# Mutating a minibinder against an FCP1 homology domain

The target is an FCP1 homology domain-containing protein from Spirochaetia.

Target sequence: MKLVFDMDNTLSDDFGNKLRPGIKPLLERLKKEGHSLILWTNSGRARAIEILKRNELYEFFDTRIYREDYDPENKKLMKDISLIQADILIDDDPAEIAFNQKNKQKAILVKAYRGKEVETDEEETLKIYKAIQKVNKPFWLF

Starting binder sequence: SEEERRRLERELRALRRRFRAILQILDELERRGESSDSPAFKSAQRLFRRVRKSFEAVRLAKQQQ

Here is the predicted structure of the unmutated complex.
Amino acid sequence: MKLVFDMDNTLSDDFGNKLRPGIKPLLERLKKEGHSLILWTNSGRARAIEILKRNELYEFFDTRIYREDYDPENKKLMKDISLIQADILIDDDPAEIAFNQKNKQKAILVKAYRGKEVETDEEETLKIYKAIQKVNKPFWLF
Amino acid sequence: SEEERRRLERELRALRRRFRAILQILDELERRGESSDSPAFKSAQRLFRRVRKSFEAVRLAKQQQ
């Protein structure tokens, strides 16, 4: 499948200093399973590249879309994943999730990661994987 | 009309192919270290926005069929 990930509060905290616990192993596993990974962020290009490279995430993504590419005037344009024929959006922003669901696209809302170690952060990464697997492997395969 | 719907579907597929090509260009420029202020970068970004606008218009027209 083609999977679209947000960056801020999905992969990392607000400042790109800490990664969501378990997120790198998740991305590694998804690539091993044959998924294509796409980054789509409202963050500016320079900031996003710095964060991705500092955290060794840059090479996980086959494609990267930044604010200057789709919303250069900062008009809060939505991430319409149908433009790239993506299968699932994974994002912490409820408005992005609602937009794509109304557009008949699969979307997984994640709890925003803020960099504080709370007990549920590892559970959130597991929930993300399980939700992806449900789309990828419908119940009739069991 | 059914013929018009199928024509619009073909147009959407063509626009998605163009969009993928533009993203590949942007990725190559970025990996090469091209300045984001360069004419090549700015041209690819303008085309991205133009294709997105066309896609939105065609999708709306298809929904009205």
């Amino acid at each position: 499948m083609k999977l679209v990930f947000d960056m801020d509060n999905t992969l990392s905290d607000d400042f790109g200093n800490k990664l969501r616990p378990g997120i790198k192993p998740l991305l590694e596993r998804l690539k091993k399973e044959g998924h294509s990974l796409i980054l789509w962020t409202n963050s500016g290009r320079a900031r996003a590249i710095e964060i991705l490279k500092r955290n060794e995430l840059y090479e996980f993504f086959d494609t990267r879309i930044y604010r200057e590419d789709y919303d250069p005037e900062n008009k809060k344009l939505m991430k319409d994943i149908s433009l790239i024929q993506a299968d699932i959006l994974i994002d912490d922003d409820p408005a992005e999730i609602a937009f794509n669901q109304k557009n008949k696209q699969k979307a997984i809302l994640v709890k925003a990661y803020r960099g504080k170690e709370v007990e549920t952060d590892e559970e959130e990464t597991l929930k993300i994987y399980k939700a992806i697997q449900k789309v990828n492997k419908p119940f009739w395969l069991f | 009309s059914e013929e018009e719907r199928r024509r619009l579907e073909r147009e959407l597929r063509a626009l998605r192919r163009r969009f993928r090509a533009i993203l590949q260009i942007l990725d190559e420029l970025e990996r090469r270290g091209e300045s984001s202020d360069s004419p090549a970068f700015k041209s690819a970004q303008r085309l991205f926005r133009r294709v997105r606008k066309s896609f939105e218009a065609v999708r709306l027209a298809k929904q009205q069929q």

Every structure and every change in binding described here comes from computation rather than measurement.

1. How is R16Q predicted to affect complex formation with the target? It is predicted to favour it. In the binder's first helix, R16 hydrogen-bonds to the backbone of target S82 and rests against Q85. Glutamine keeps both contacts and adds a hydrogen bond to target Q85, suggesting that a shorter, neutral amide suits this polar spot. R16Q is carried forward into the running best.

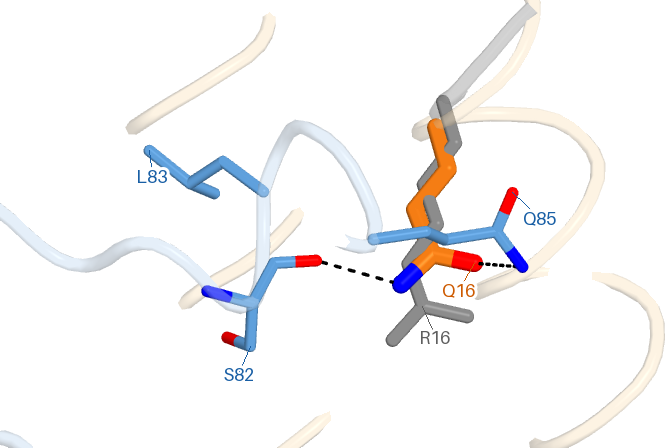
R16Q beside target S82, L83 and Q85, with the old side chain gray, the new one orange and target residues blue. In every panel, a dashed line is a polar contact in that particular model; some don't hold up in repeat predictions, and the text doesn't count them.

2. Is the D27Q+E30L+F41Q+R49S variant expected to bind less well than the running best? Yes, far weaker binding is predicted. The mutations remove salt bridges from binder D27 and E30 to target R64, and from E30 to target R45. They also replace F41 and R49, which lie against target R45 and P72 respectively. The variant cannot be placed reliably, so its contacts are unknown. Lost charge pairing is a plausible cause, but no single mutation can be blamed.

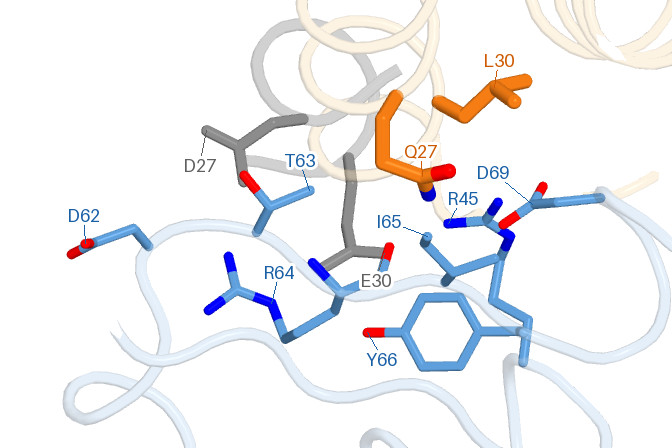
E30L and D27Q overlaid on the earlier design's pose, near target R45, R64 and Y66.

3. Is S36N affinity-enhancing, affinity-reducing or affinity-neutral? It is predicted to be affinity-enhancing. S36, in the loop between the binder's helices, only grazes target R45. The longer asparagine lies against that arginine and hydrogen-bonds to it, which probably explains the gain. Binder L26 and Q45 also gain packing against target D69, while binder F48 loses it. S36N joins the running best.

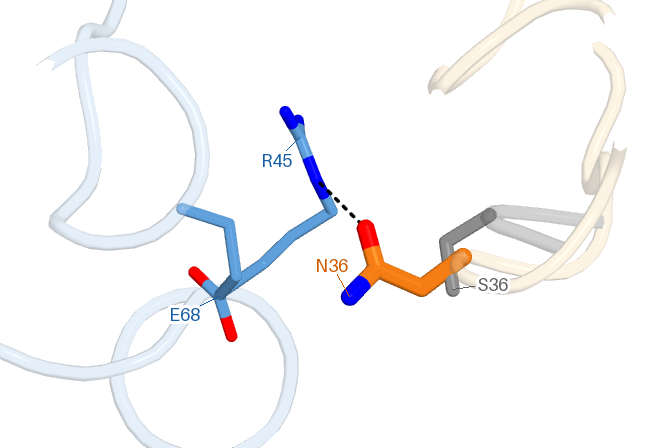
S36N with target R45 and E68.

4. Is the N36R variant a stronger or weaker binder than the running best? Much weaker, by prediction. Arginine in the binder's loop gives up the hydrogen bond and packing with target R45, and merely brushes target R45, A46 and E68. A long, positive side chain is probably a poor neighbour for the target's own arginine. N36 stays.

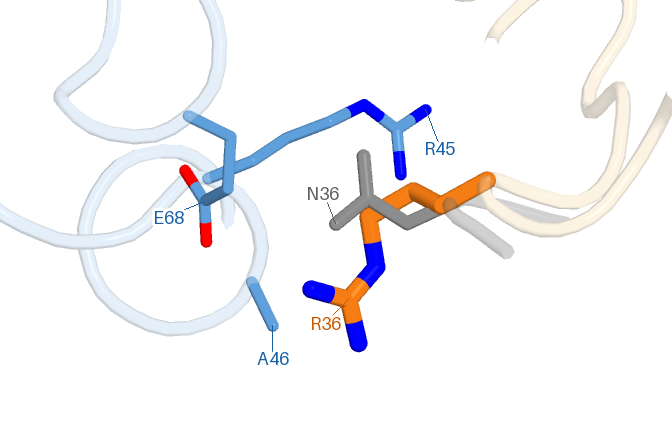
N36R with target R45, A46 and E68.

5. Weaker or stronger: the binder with R31Q? Neither, according to the prediction. R31, in the first helix, forms a salt bridge with target E59 but also sits near the positive target R64. Glutamine drops both interactions and hydrogen-bonds to target Y58. The lost attraction may be balanced by the new bond and the relief of repulsion. R31 stays.

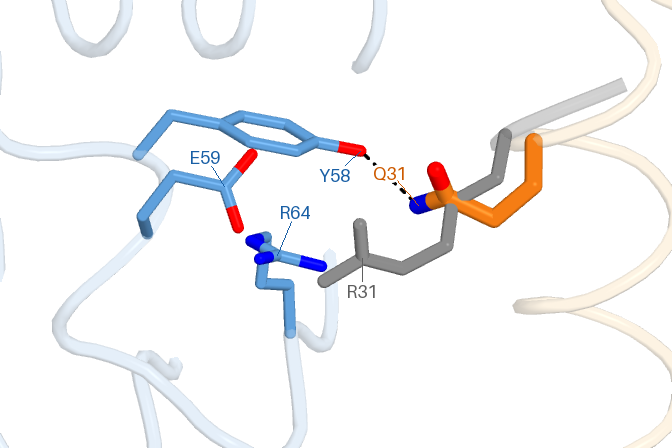
R31Q with target Y58, E59 and R64.

6. What does R52M do to complex formation? It is predicted to leave it about unaffected. In the second helix, R52 hydrogen-bonds to the backbone of target Y70 and touches L83. Methionine packs against both residues, and binder F19 and F48 gain contacts too. Extra packing appears to make up for the lost bond, and the mutation is not kept.

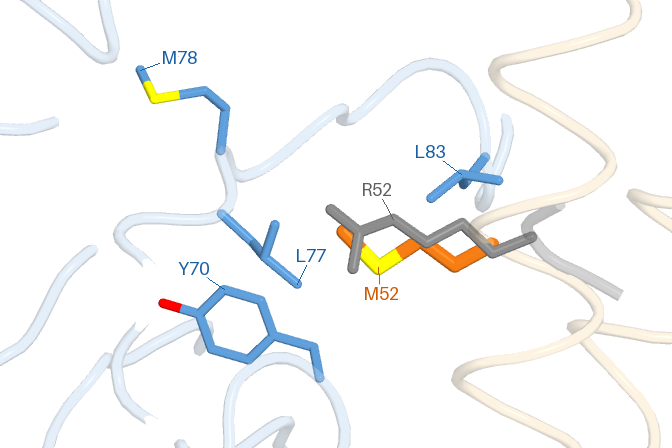
R52M with target Y70, L77, M78 and L83.

7. Would the E30W variant be expected to bind less well than the running best? Yes, weaker binding is expected. From the first helix, E30 forms salt bridges with target R45 and R64 and hydrogen bonds with target Y58 and Y66. Tryptophan offers only packing, against target R45, A46 and I49, and binder R31 loses its salt bridge as well. Bulk seems a poor substitute for this polar network, even with new polar contacts elsewhere.

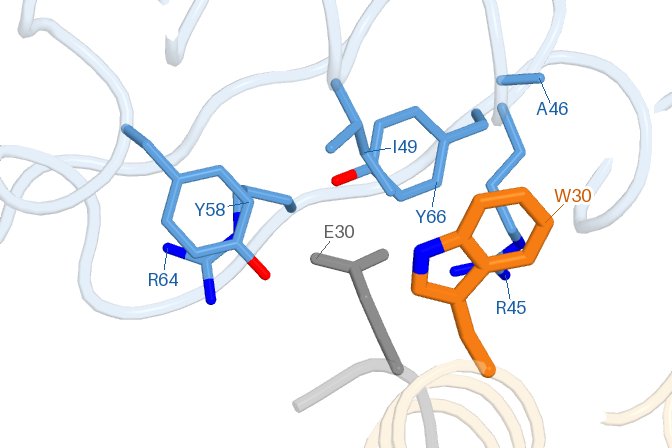
E30W with target R45, A46, I49, Y58, R64 and Y66.

8. Does N36L enhance affinity, reduce it or leave it alone? It reduces predicted affinity. Leucine is close to asparagine in size and still lies against target R45, but its side chain cannot hydrogen-bond. Binder L26 and Q45 also lose their packing against target D69. The comparison suggests that this loop position needs to give the arginine a polar partner.

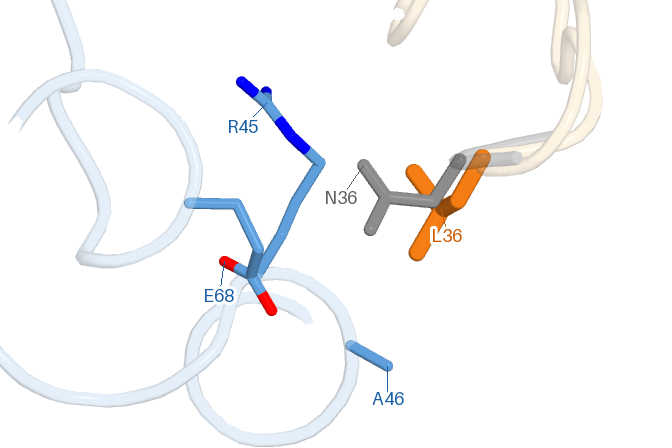
N36L with target R45, A46 and E68.

9. Is the L26I variant a stronger or weaker binder than the running best? Neither; it is predicted to be about on par. Both side chains reach from the first helix to target D69, and the other contacts are unchanged. This contact seems indifferent to where the side chain branches. L26 stays.

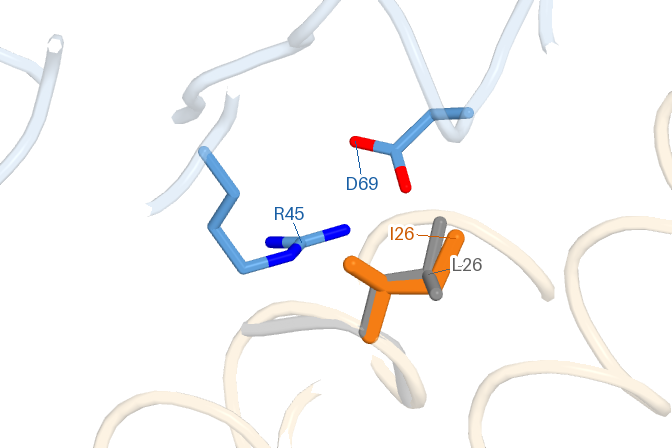
L26I with target R45 and D69.

10. Weaker or stronger: the binder with R20L? Neither, as modelled. R20, in the first helix, hydrogen-bonds to target Q85 but lies near the like charge of target K2. Leucine exchanges both for a nonpolar contact with target I84, while binder L23 loses touch with target T63. The gains and losses apparently cancel, and the running best is unchanged.

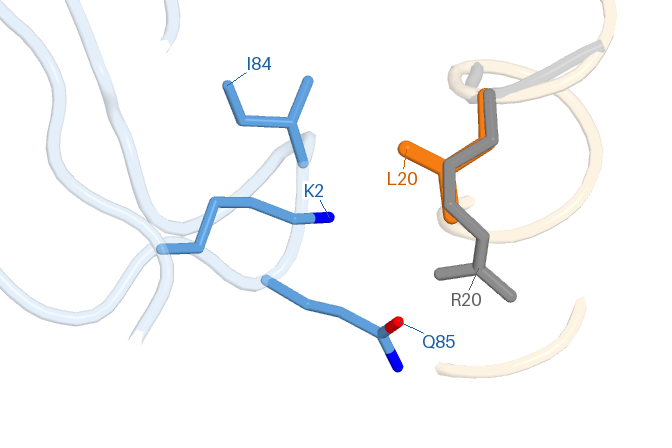
R20L with target K2, I84 and Q85.

11. How does F19I+L26Q+Q45K+F48S affect complex formation? Complex formation is predicted to be strongly disfavoured. In the running best, F19 and L26 on the first helix meet target L83 and D69 respectively. On the second, Q45 hydrogen-bonds to target D69 and F48 leans on target Y70. No trustworthy arrangement emerges for the variant. Removing two aromatic rings may cost important packing, but the four effects cannot be separated.

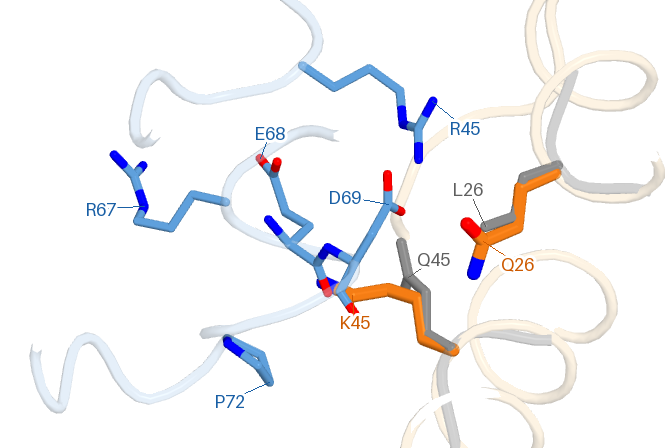
Q45K and L26Q overlaid on the earlier design's pose, near target R45, E68 and D69.

12. Is the F48E variant predicted to bind less well than the running best? Yes, much weaker binding is predicted. The phenylalanine on the second helix sits against target Y70, whereas glutamate hardly reaches target D69 or Y70. The likely costs are lost aromatic packing and a negative charge beside an acidic stretch of the target. New contacts from binder Q16 and F19 do not compensate.

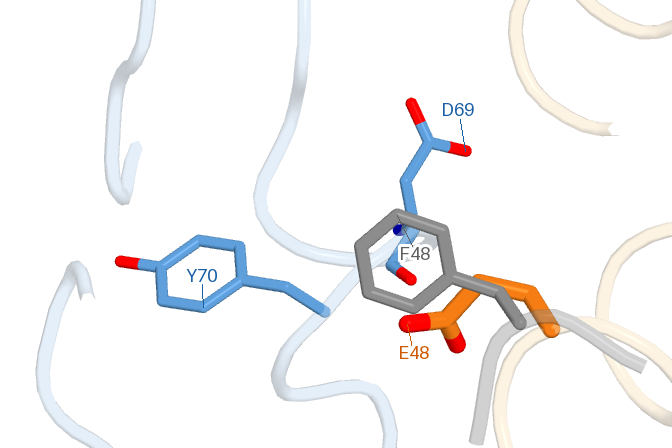
F48E with target D69 and Y70.

13. Which category fits F55R: affinity-enhancing, affinity-reducing or affinity-neutral? It is predicted to be sharply affinity-reducing. Like phenylalanine, arginine on the second helix lies against target S82 and L83, and it adds hydrogen bonds to S82. However, binder Q16 and R59 both lose their own bonds to that serine. Arginine may be displacing established partners while bringing charge to a leucine better covered by a nonpolar ring.

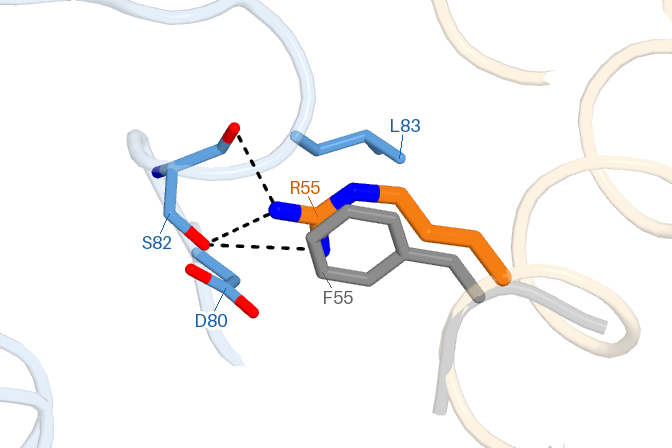
F55R with target D80, S82 and L83.

14. Is R20Y+L23F+E30D+F41Y a stronger or weaker binder than the running best? Neither; its computed binding is comparable. On the first helix, Y20 hydrogen-bonds to target T63, and F23 spreads across target W40, I65, D69, Y70 and I84. On the second, Y41 trades packing against target R45 for hydrogen bonds to target E68 and D69. The shorter D30 keeps the salt bridge to target R45, but loses target R64 and both tyrosine hydrogen bonds, and lies near the negative target D69. The aromatic gains may offset these losses. None of the four is kept.

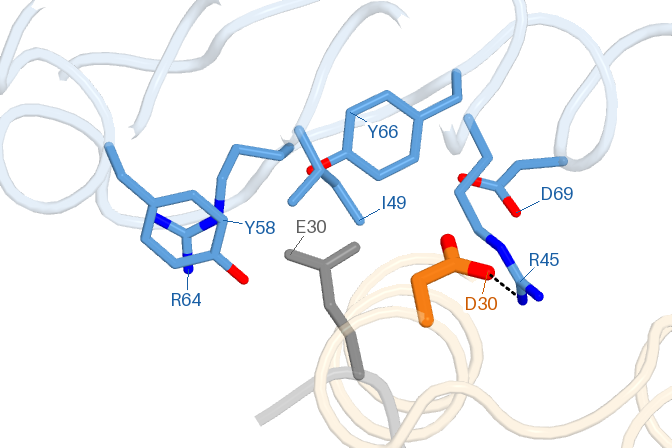
E30D with target R45, Y58, R64, Y66 and D69.

15. Weaker or stronger: the binder with F19A+R20I+F41M+Q63R? Stronger, by prediction. On the first helix, A19 still touches target L83, while I20 loses a hydrogen bond but packs against target I84 and Q85 and removes the like charge near target K2. On the second, M41 preserves contact with target R45, and R63 hydrogen-bonds to target N103 where glutamine had no steady partner. No mutation can take the credit alone, especially as the similar R20L was neutral. All four enter the running best.

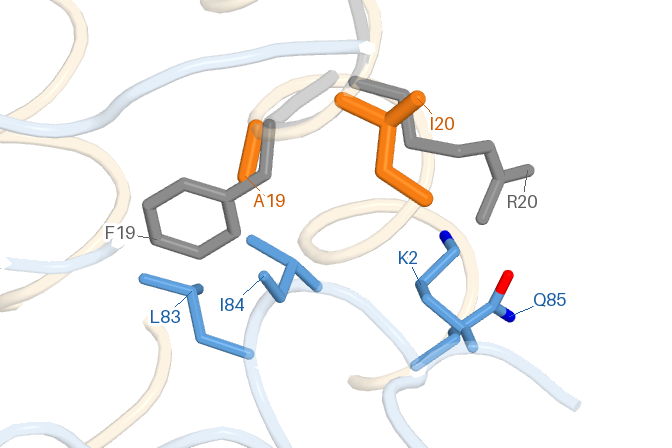
R20I and F19A with target K2, L83, I84 and Q85.

16. What is the predicted effect of R13L+L23Q+R31D+R59L on complex formation? It is predicted to be heavily disfavoured. Binder R13 has no lasting target contact, but L23 nestles against target I65 and I84, and binder R31 and R59 form salt bridges with target E59 and D80 respectively. The variant's placement is too uncertain to show new contacts. A polar group on a nonpolar patch and the loss of two salt bridges could each contribute.

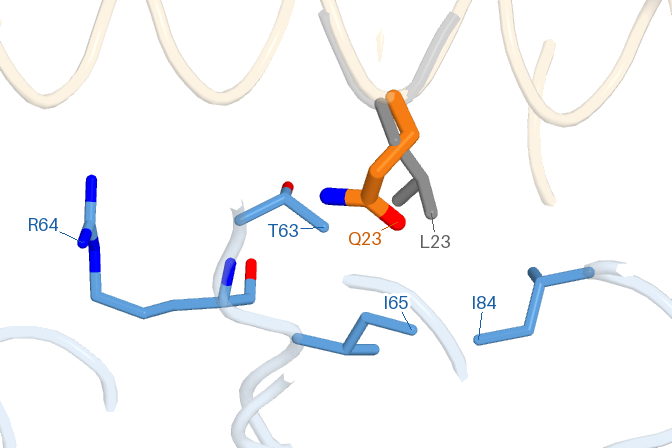
L23Q overlaid on the earlier design's pose, near target T63, R64, I65 and I84.

17. Is the L23I+E30Q+Q45M+F48M variant expected to bind less well than the running best? Yes, weaker binding is expected. Binder Q30 keeps a hydrogen bond to target Y58 but loses both salt bridges, and binder I23 exchanges target I84 for T63. On the second helix, M45 cannot hydrogen-bond to target D69, and M48 keeps target L83 while losing I65 and D69. These losses echo E30W and F48E, though their separate shares are unknown.

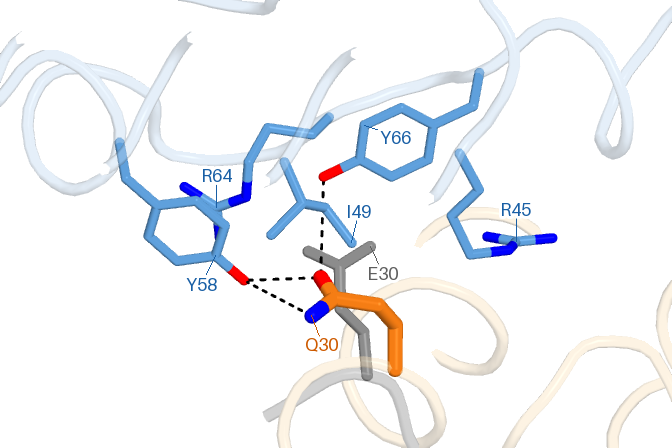
E30Q with target R45, I49, Y58, R64 and Y66.

18. Is R31Y affinity-enhancing, affinity-reducing or affinity-neutral? Affinity-neutral, as computed. Tyrosine finds no steady partner, so both the attraction to target E59 and the repulsion from target R64 disappear. Together with R31Q, this suggests that the arginine at this first-helix position contributes little on balance. The mutation is not kept.

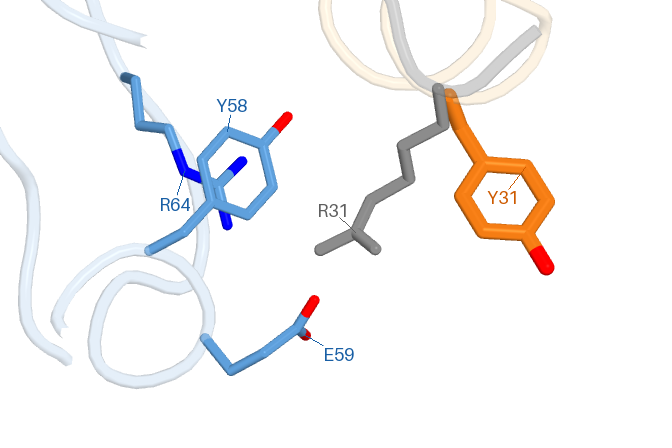
R31Y with target Y58, E59 and R64.

19. Is the N36D variant a stronger or weaker binder than the running best? Neither; the two are predicted to be about level. In the running best, loop residue N36 hydrogen-bonds to target R45 and E68. Aspartate still packs against both and forms a salt bridge with the arginine, but brings its charge close to the glutamate. The two effects probably cancel, and N36 stays.

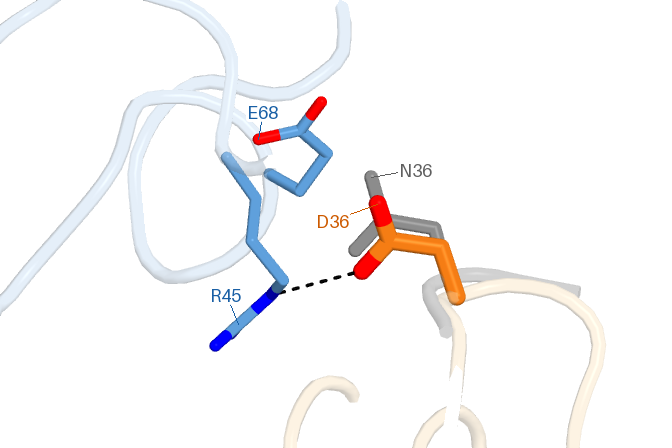
N36D with target R45 and E68.

The best design overall is design 15, which carries R16Q+F19A+R20I+S36N+F41M+Q63R. It is predicted to bind far better than the starting binder, and its interface is modelled with confidence.

Final binder sequence: SEEERRRLERELRALQRRAIAILQILDELERRGESNDSPAMKSAQRLFRRVRKSFEAVRLAKRQQ

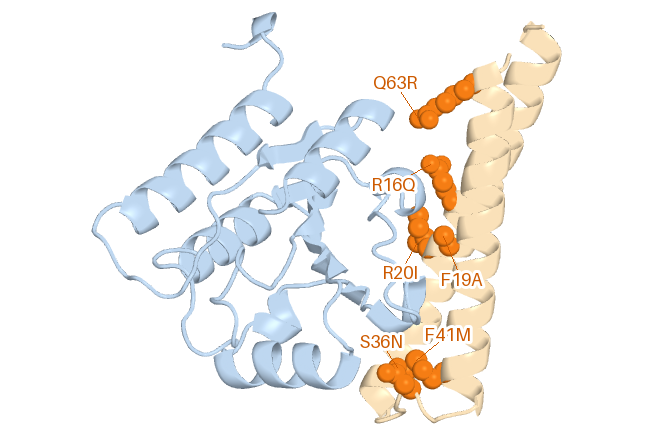
The whole final complex, with the target pale blue, the binder pale orange and side chains that differ from the start as orange spheres.

What does this target want from a binder? Around target R45 and R64, the predictions favour acidic and polar partners. Glutamate at binder position 30 reaches both arginines as well as target Y58 and Y66, supported by binder D27. Binder position 36 does best with asparagine or aspartate, either of which can engage target R45.

Across target I65, Y70, L83 and I84, the predictions favour nonpolar cover: phenylalanine at binder positions 48 and 55 and, on less direct evidence, a hydrophobic residue at 23. Glutamine at binder position 16 suits target S82 and Q85. The best design also pairs binder Q45, R59 and R63 with target D69, D80 and N103 respectively, and has A19, I20 and M41, although none of these six is tested alone.

The predictions argue against charged replacements for binder F48 or F55, arginine or leucine at 36, and trading the acid at 30 for bulk. Binder positions 20, 26, 31 and 52 tolerate the single mutations tried and appear to leave the most freedom.